# Designing a minibinder for a Streptomyces DUF6907 protein

The starting design is a 68-residue, three-helix minibinder that lays its arginine-rich second helix across a largely acidic face of the target, with helices 1 and 3 touching on either side. The target is a DUF6907 domain-containing protein from Streptomyces, possibly just one domain of it.

Target sequence: MGRTVPAHVNSADEPIPFFLTPRSEALAAPAIPAPRSEAAGRMVQARIGGALVTIPCPTWCVVDHVEDDAAFIQDVSHHSLPISLPAPTFGGGQEQTEEILTADVSQWPFSSGPTATPFVSLDASGDSLCAELAPEALEAFADQLEAHADKLRQLARLAAVARTAGGAR

Starting binder: SRIRAVYKRLLRYVENYDDYIRKGRRRLRFRVRRLLKRALRVLQEERLEDNAELWEEYREFRRFYRAV

Predicted starting complex, target first:
Amino acid sequence: MGRTVPAHVNSADEPIPFFLTPRSEALAAPAIPAPRSEAAGRMVQARIGGALVTIPCPTWCVVDHVEDDAAFIQDVSHHSLPISLPAPTFGGGQEQTEEILTADVSQWPFSSGPTATPFVSLDASGDSLCAELAPEALEAFADQLEAHADKLRQLARLAAVARTAGGAR
Amino acid sequence: SRIRAVYKRLLRYVENYDDYIRKGRRRLRFRVRRLLKRALRVLQEERLEDNAELWEEYREFRRFYRAV
């Protein structure tokens, strides 16, 4: 069921998927937790199933939980402001960019499972499924990206040499 | 259902794109991306991956997001 590919440093022939969160069975919605002290963040209003309630919200979360209006409590989530990398692409006969490697800190605080603890959500591209990574898995992926950047520089050098050796202008 | 609640929200952004894009592209992208992540999670948790109609609707919302 589903292939698991371990993280690889310096591999260029296959993207390394990180599958930190296996599929899980649907679970009953958790009870709304008691109000927390401000040590973990602040208490904010949320609309859940049409009702206004108060939930804990970490300081890094930028979600407006009233506007979000989750239908079910287990669907409430926290998200930091995402980061992205603009990547060159080609479409419609001209150069364009596509946002890739879009990532944020995410949490489903009222779910049962590992995503009740903050994790990193990472989109490899616009068509990729969101990976759910622990912090150390994101660090390992960042190392892979650094190694890949070195390989891209090597390809750029190769192409530059090839252009002069072949007489291309 | 959970997936229909998410899709109803996504559809609001599609149907009112001109109004939302005028208020800010980055804000719109953030909101749509969040709902896509919720949709994917619900599809997986409720074992709806084999429902071709729901999956095609998800892909259509992904295409909308890419165009934003």

All structures and binding effects here are computed predictions, not measurements. Each mutant is made from, and compared with, the best design so far. Swaps are always in the binder, and target residues are marked as such.

## Helix 2 and the acidic patch

Problem: Q44, on helix 2, has no steady target contact. What is the expected binding outcome of Q to R at position 44?

Solution: Probably improved binding, and the swap is kept. R44 forms a salt bridge with target E132, while binder Y58 settles against target L129. The longer, positive side chain likely reaches a charge that glutamine leaves unused.

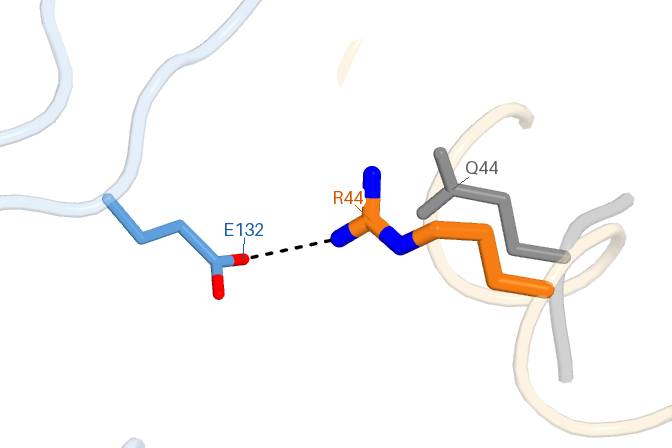
Q to R at position 44 beside target E132, with the old side chain gray, the new one orange and the target blue. The close-ups each come from a single predicted structure, whose polar contacts are dashed; some don't hold up in repeat predictions, and the text doesn't count them.

Problem: S1 grazes target F72, and Y13 hydrogen-bonds to target E67. R34 pairs with target E67 and D68, while R41 contacts target W108, S111 and T115. True or false: S to N at position 1, Y to W at 13, and R to Y at both 34 and 41 strengthen predicted binding.

Solution: False; predicted binding gets much weaker. Both new tyrosines still pack, but the salt bridges at 34 and hydrogen bonds at 13 and 41 vanish. These combined losses may be responsible.

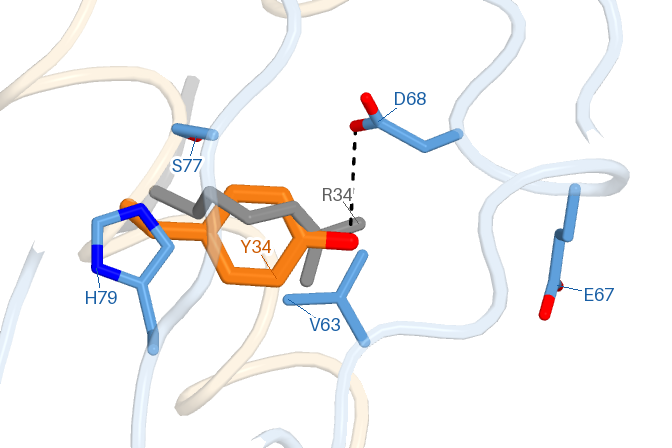
R to Y at position 34, with target V63, E67, D68 and H79.

Problem: R38 bridges to target D68 and contacts target D75 and W108. R66, on helix 3, pairs with target D127. Determine whether predicted binding rises after R to E at position 38 and R to K at 66.

Solution: No, it falls sharply, and no reliable bound arrangement emerges. Lysine preserves the charge, so the likelier culprit is glutamate among the target's aspartates, though neither swap is tested alone.

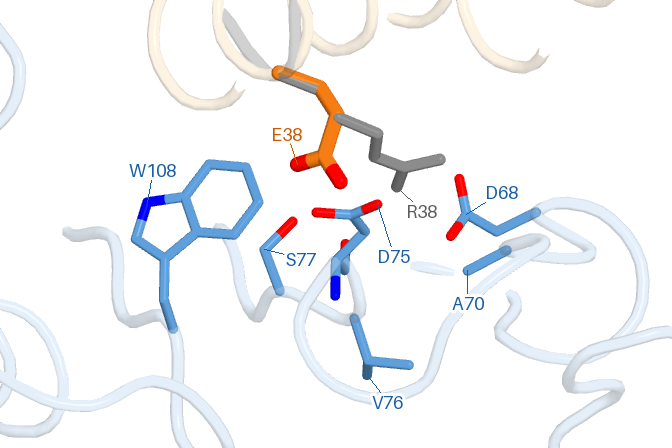
R to E at position 38, laid onto the earlier pose, with target D68, D75 and W108.

Problem: F30, on helix 2, rests on target V62, H79 and P82. What is the expected binding outcome of F to Y at position 30?

Solution: Probably unchanged binding, so F30 stays. The binder shifts, Y30 packs only on target P82, and binder R34 loses its bridge to target E67. The contacts do not explain why this costs so little.

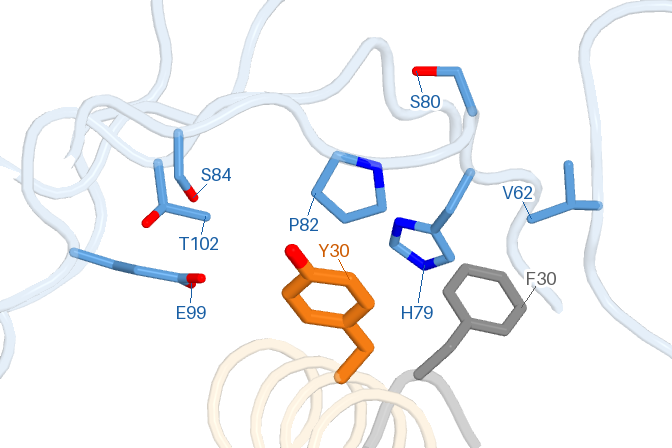
F to Y at position 30, with target V62, H79 and P82.

Problem: Y13 and R31 contact target E67, R38 engages target D68 and D75, and R62 hydrogen-bonds to the backbone of target G126. True or false: Y to E at position 13, R to M at 31, R to E at 38 and R to M at 62 strengthen predicted binding.

Solution: False; it drops greatly and the binder moves. Positions 13 and 31 lose contact, while M62 packs on target G126 and D127. E38 lies near the negative target D75, again suggesting repulsion.

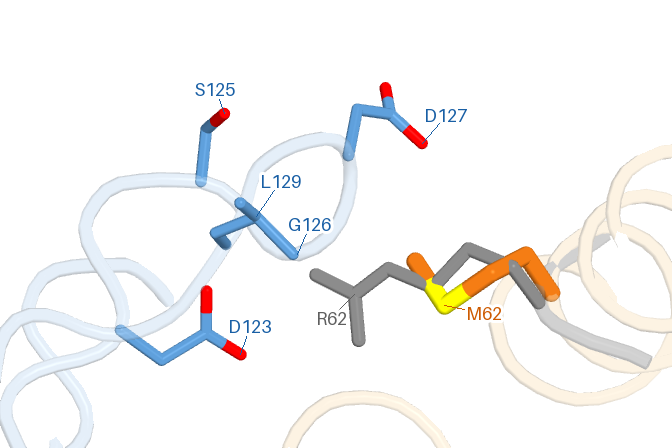
R to M at position 62, with target G126, D127 and L129.

## Helix 3 and the middle of helix 2

Problem: Y58, on helix 3, leans on target L129. Determine whether predicted binding rises after Y to F at position 58.

Solution: No, it stays flat, and the swap is set aside. F58 only brushes target L129, and binder R62 loses its backbone hydrogen bond. Neither the hydroxyl nor this packing seems to contribute much.

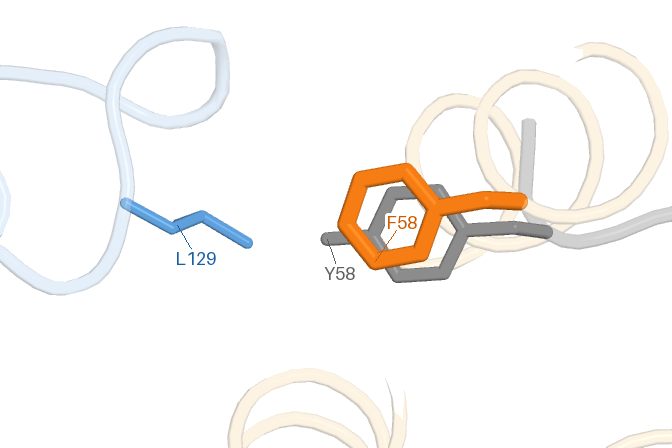
Y to F at position 58, with target L129.

Problem: R34 packs on target V63 and H79 and bridges to target E67 and D68. R62 bonds to the backbone of target G126. What is the expected binding outcome of R to V at position 34 with R to K at 62?

Solution: Probably improved binding, and both swaps carry forward. V34 packs on target H79, as binder K37 now does, and K62 bonds to the backbone of target D127. Compact valine may let the helix seat better, though the credit cannot be divided. The salt bridges at 34 appear dispensable.

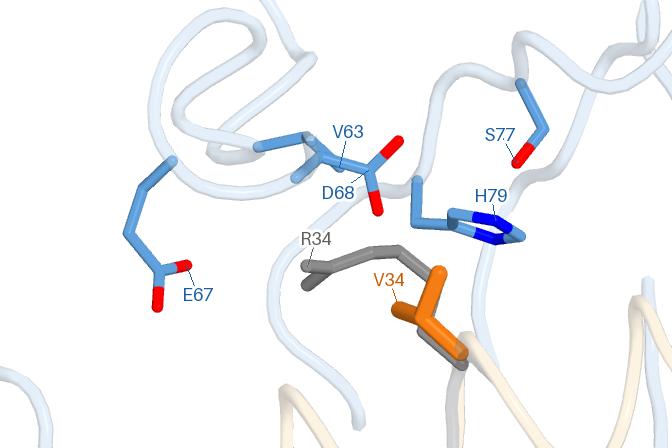
R to V at position 34, with target V63, E67, D68 and H79.

Problem: With V34 in place, F30 covers target V62, V63, H79 and P82. True or false: F to Y at position 30 strengthens predicted binding.

Solution: False; this time it gets much weaker. Y30 hydrogen-bonds to the backbone of target H79 but leaves target V63, and binder K37 loses its hydrogen bond to that histidine. The site may have less room for a hydroxyl now that 34 and 62 have changed.

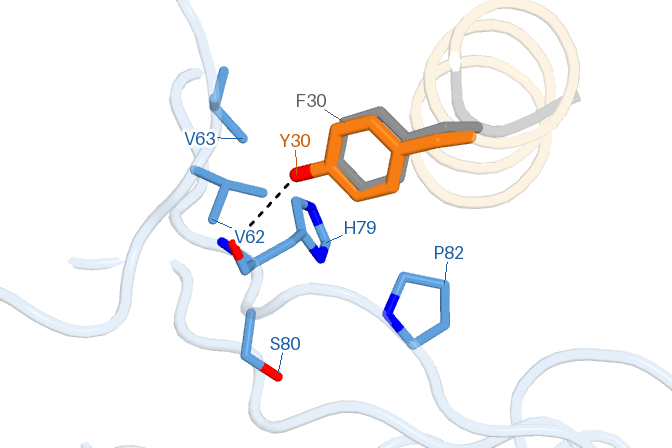
F to Y at position 30, with target V62, V63, H79 and P82.

Problem: R26 skims target E99, L36 packs on target L129, R38 holds target D68 and D75, and R41 contacts target W108, S111, T115 and E132. Determine whether predicted binding rises after R to S at position 26, L to A at 36, R to M at 38 and R to Q at 41.

Solution: No, it falls steeply, and the binder repositions. S26 and A36 lose contact, M38 merely packs on target D75, and Q41 keeps target W108 and T115. Losing positive charge and leucine packing together probably outweighs new salt bridges elsewhere.

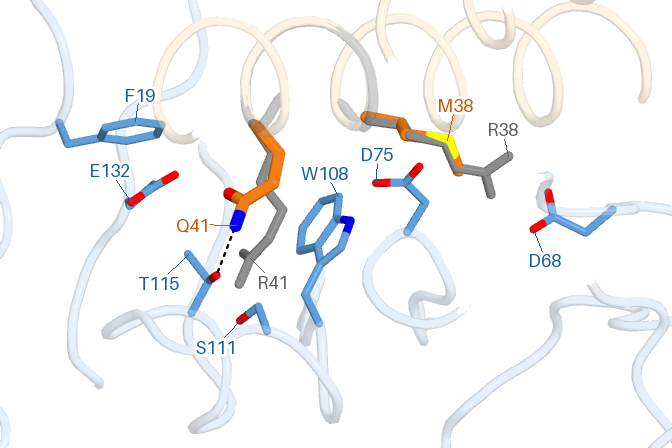
R to Q at position 41 and R to M at 38, with the old binder laid onto the new pose, near target D68, D75, W108 and T115.

## The rim and the surface around target H79

Problem: R12, on helix 1, grazes target D69, and R29 pairs with target E99. What is the expected binding outcome of R to K at positions 12 and 29?

Solution: Probably unchanged binding; the arginines stay. K12 has no steady contact and K29 only skims target E99, suggesting that this salt bridge matters little when the charge is preserved.

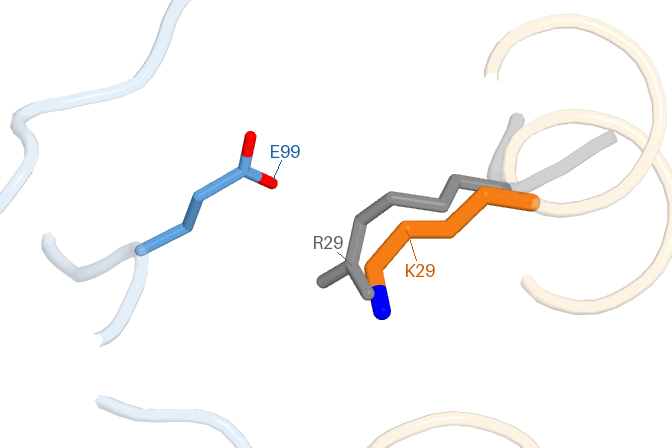
R to K at position 29, with target E99.

Problem: R9 bonds to the backbone of target E67 and D68. F30 covers the patch around target V62, V34 touches target H79, and L40 touches target C130. True or false: R to Y at position 9, F to Q at 30, V to P at 34 and L to F at 40 strengthen predicted binding.

Solution: False; it weakens greatly. Y9, P34 and F40 all find contacts, but Q30 only brushes target L81. Losing the aromatic ring and placing proline within a helix are both plausible causes.

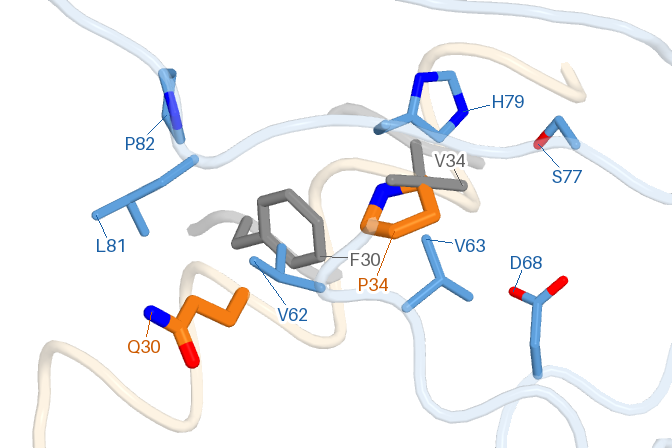
F to Q at position 30 and V to P at 34, with target V62, V63, H79 and L81.

Problem: R2 contacts target F72 and D75, Y20 grazes target E67, and F30 sits on its usual patch. K37 bridges to target D104 and hydrogen-bonds to target H79, S106 and S121. Determine whether predicted binding rises after R to M at position 2, Y to N at 20, F to W at 30 and K to L at 37.

Solution: No, it falls far, and the pose changes. M2 and W30 still pack, while N20 loses contact. L37 packs too but cannot replace lysine's polar bonds, a likely though unisolated cause.

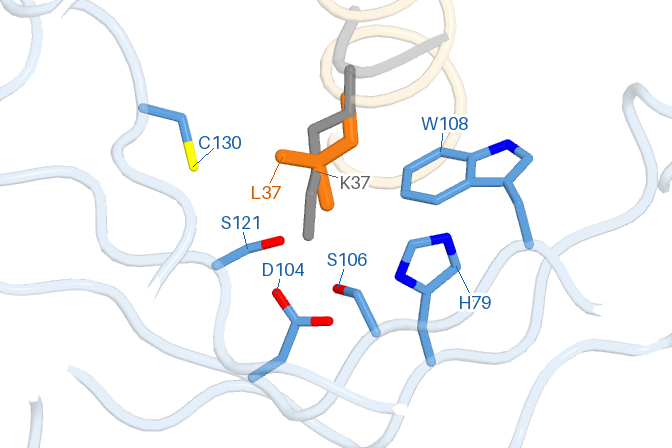
K to L at position 37, with target H79, D104, S106 and S121.

Problem: Y13 lightly touches target E67, and L40 packs on target C130. What is the expected binding outcome of Y to E at position 13 with L to F at 40?

Solution: Probably diminished binding. E13 has no steady contact, and F40 packs on target L129 instead. Negative charge near an acidic surface or extra bulk at 40 could be responsible.

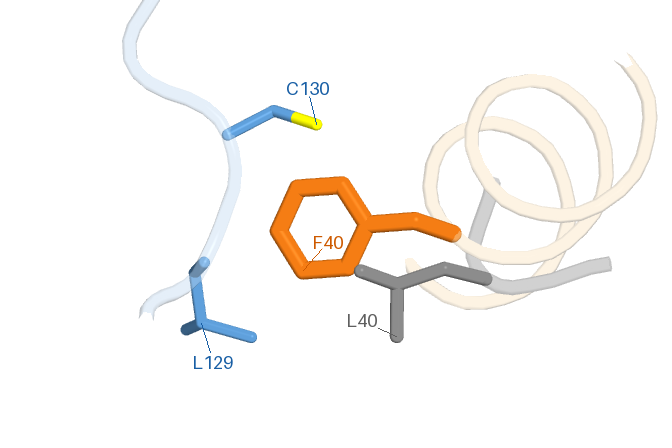
L to F at position 40, with target L129 and C130.

Problem: R2 pairs with target D75, R26 skims target E99, F30 covers target V62, V63, H79 and P82, and R31 pairs with target E67. True or false: R to I at position 2, R to Y at 26 and 31, and F to Y at 30 strengthen predicted binding.

Solution: False; it is much weaker, with no dependable pose. Y30 alone already fares badly in this design, and removing arginines probably reduces attraction further.

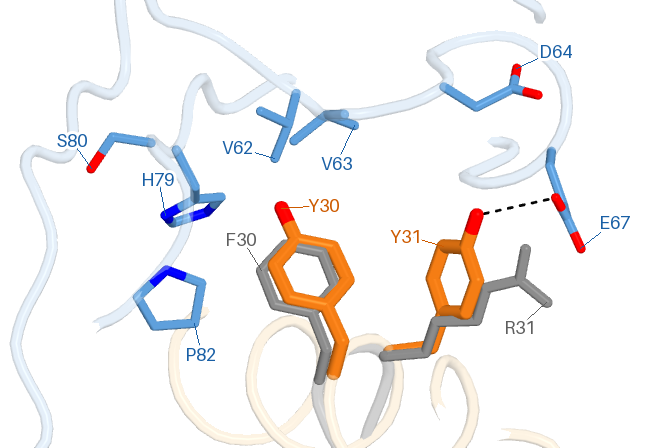
F to Y at position 30 and R to Y at 31, with target V62, E67, H79 and P82.

## Around target W108, P82 and D127

Problem: R41 packs on target W108 and bonds to target S111, T115 and E132. W55 has no steady contact, Y58 grazes target L129, and K62 contacts target D127. Determine whether predicted binding rises after R to H at position 41, W to M at 55, Y to F at 58 and K to L at 62.

Solution: Yes, it rises, and all four swaps are kept. H41 retains only the packing on target W108, M55 and F58 make no steady contact, and L62 packs on target D127 and L129. Binder R27 gains a bridge to target E67, and binder R44 bonds to the backbone of target C130. Leucine's nonpolar contact may help, but no swap can claim the gain alone.

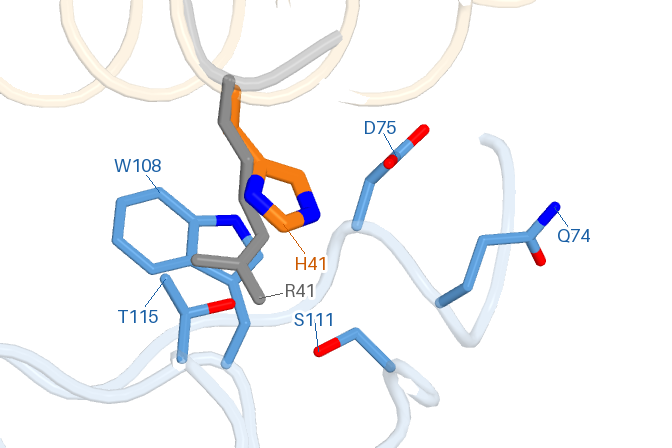
R to H at position 41, with the old binder laid onto the new pose, near target W108, S111 and T115.

Problem: F30 now packs on target V62, V63 and P82. What is the expected binding outcome of F to Y at position 30?

Solution: Probably greatly diminished binding. The binder shifts, and Y30 keeps only target P82. The hydroxyl seems poorly suited to this nonpolar patch in designs carrying V34, although the earlier R34 design tolerates it.

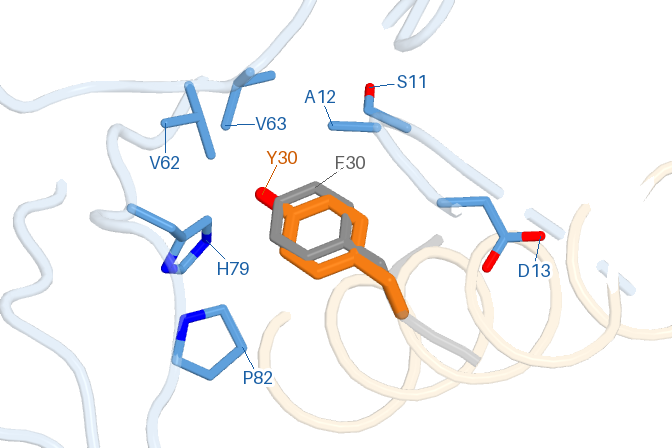
F to Y at position 30, with target V62, V63 and P82.

Problem: R4 and F61 make no steady contact, R29 pairs with target E99, and L62 packs on target D127 and L129. True or false: R to E at position 4, R to Y at 29, F to L at 61 and L to E at 62 strengthen predicted binding.

Solution: False; it drops sharply and the binder shifts. Y29 loses contact, E62 bonds to target S128, and binder L36 leaves target L129. Added negative charge and lost packing probably both contribute.

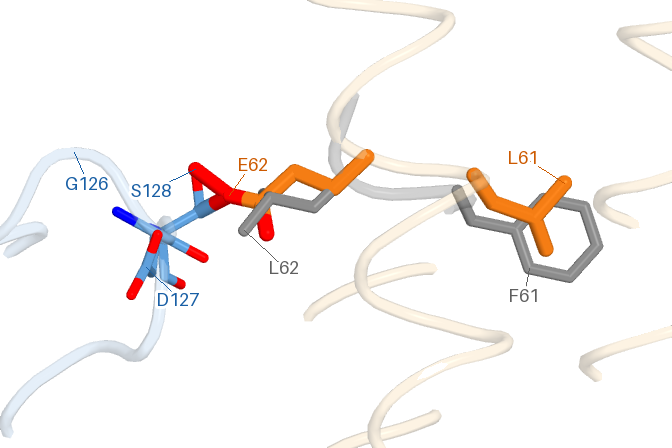
L to E at position 62 and F to L at 61, with the old binder laid onto the new pose, near target G126, D127 and S128.

## What this target wants

The best design overall carries V34, H41, R44, M55, F58 and L62. Its modelled interface is confident, and its predicted binding is far better than the start's.

Final binder: SRIRAVYKRLLRYVENYDDYIRKGRRRLRFRVRVLLKRALHVLREERLEDNAELMEEFREFLRFYRAV

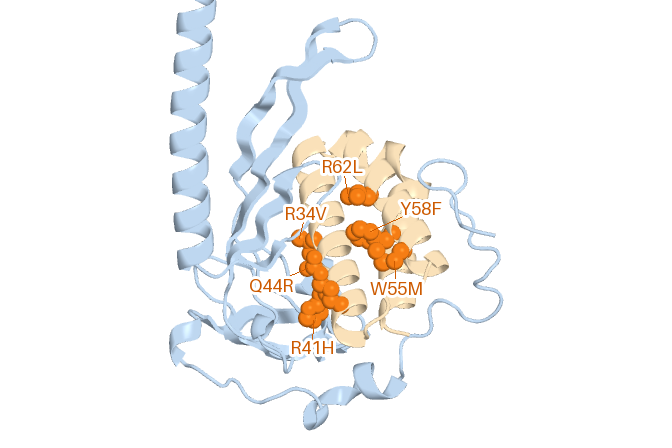
The final complex, target pale blue and binder pale orange, with side chains that differ from the start as orange spheres.

The predictions favor positive side chains along helix 2: R33 for target D104 and D123, K37 for the polar site around target D104, S106 and S121, R38 for target D68 and D75, and R44 for target E132. Binder R2, R9 and R66 add polar contacts on the flanks. Only R44's benefit is shown by a lone swap.

Between these charges, the predictions favor close packing: phenylalanine at 30 on target V62, V63 and P82, compact valine at 34 on target H79, histidine at 41 on target W108, and leucines at 36, 40 and 62 around target L129. Position 29 tolerates lysine, and 58 takes either tyrosine or phenylalanine.

They disfavor tyrosine at 30 in designs with V34 and, on evidence from combined swaps, glutamate facing the acidic surface, proline within helix 2, and loss of the charge at 37 or 38.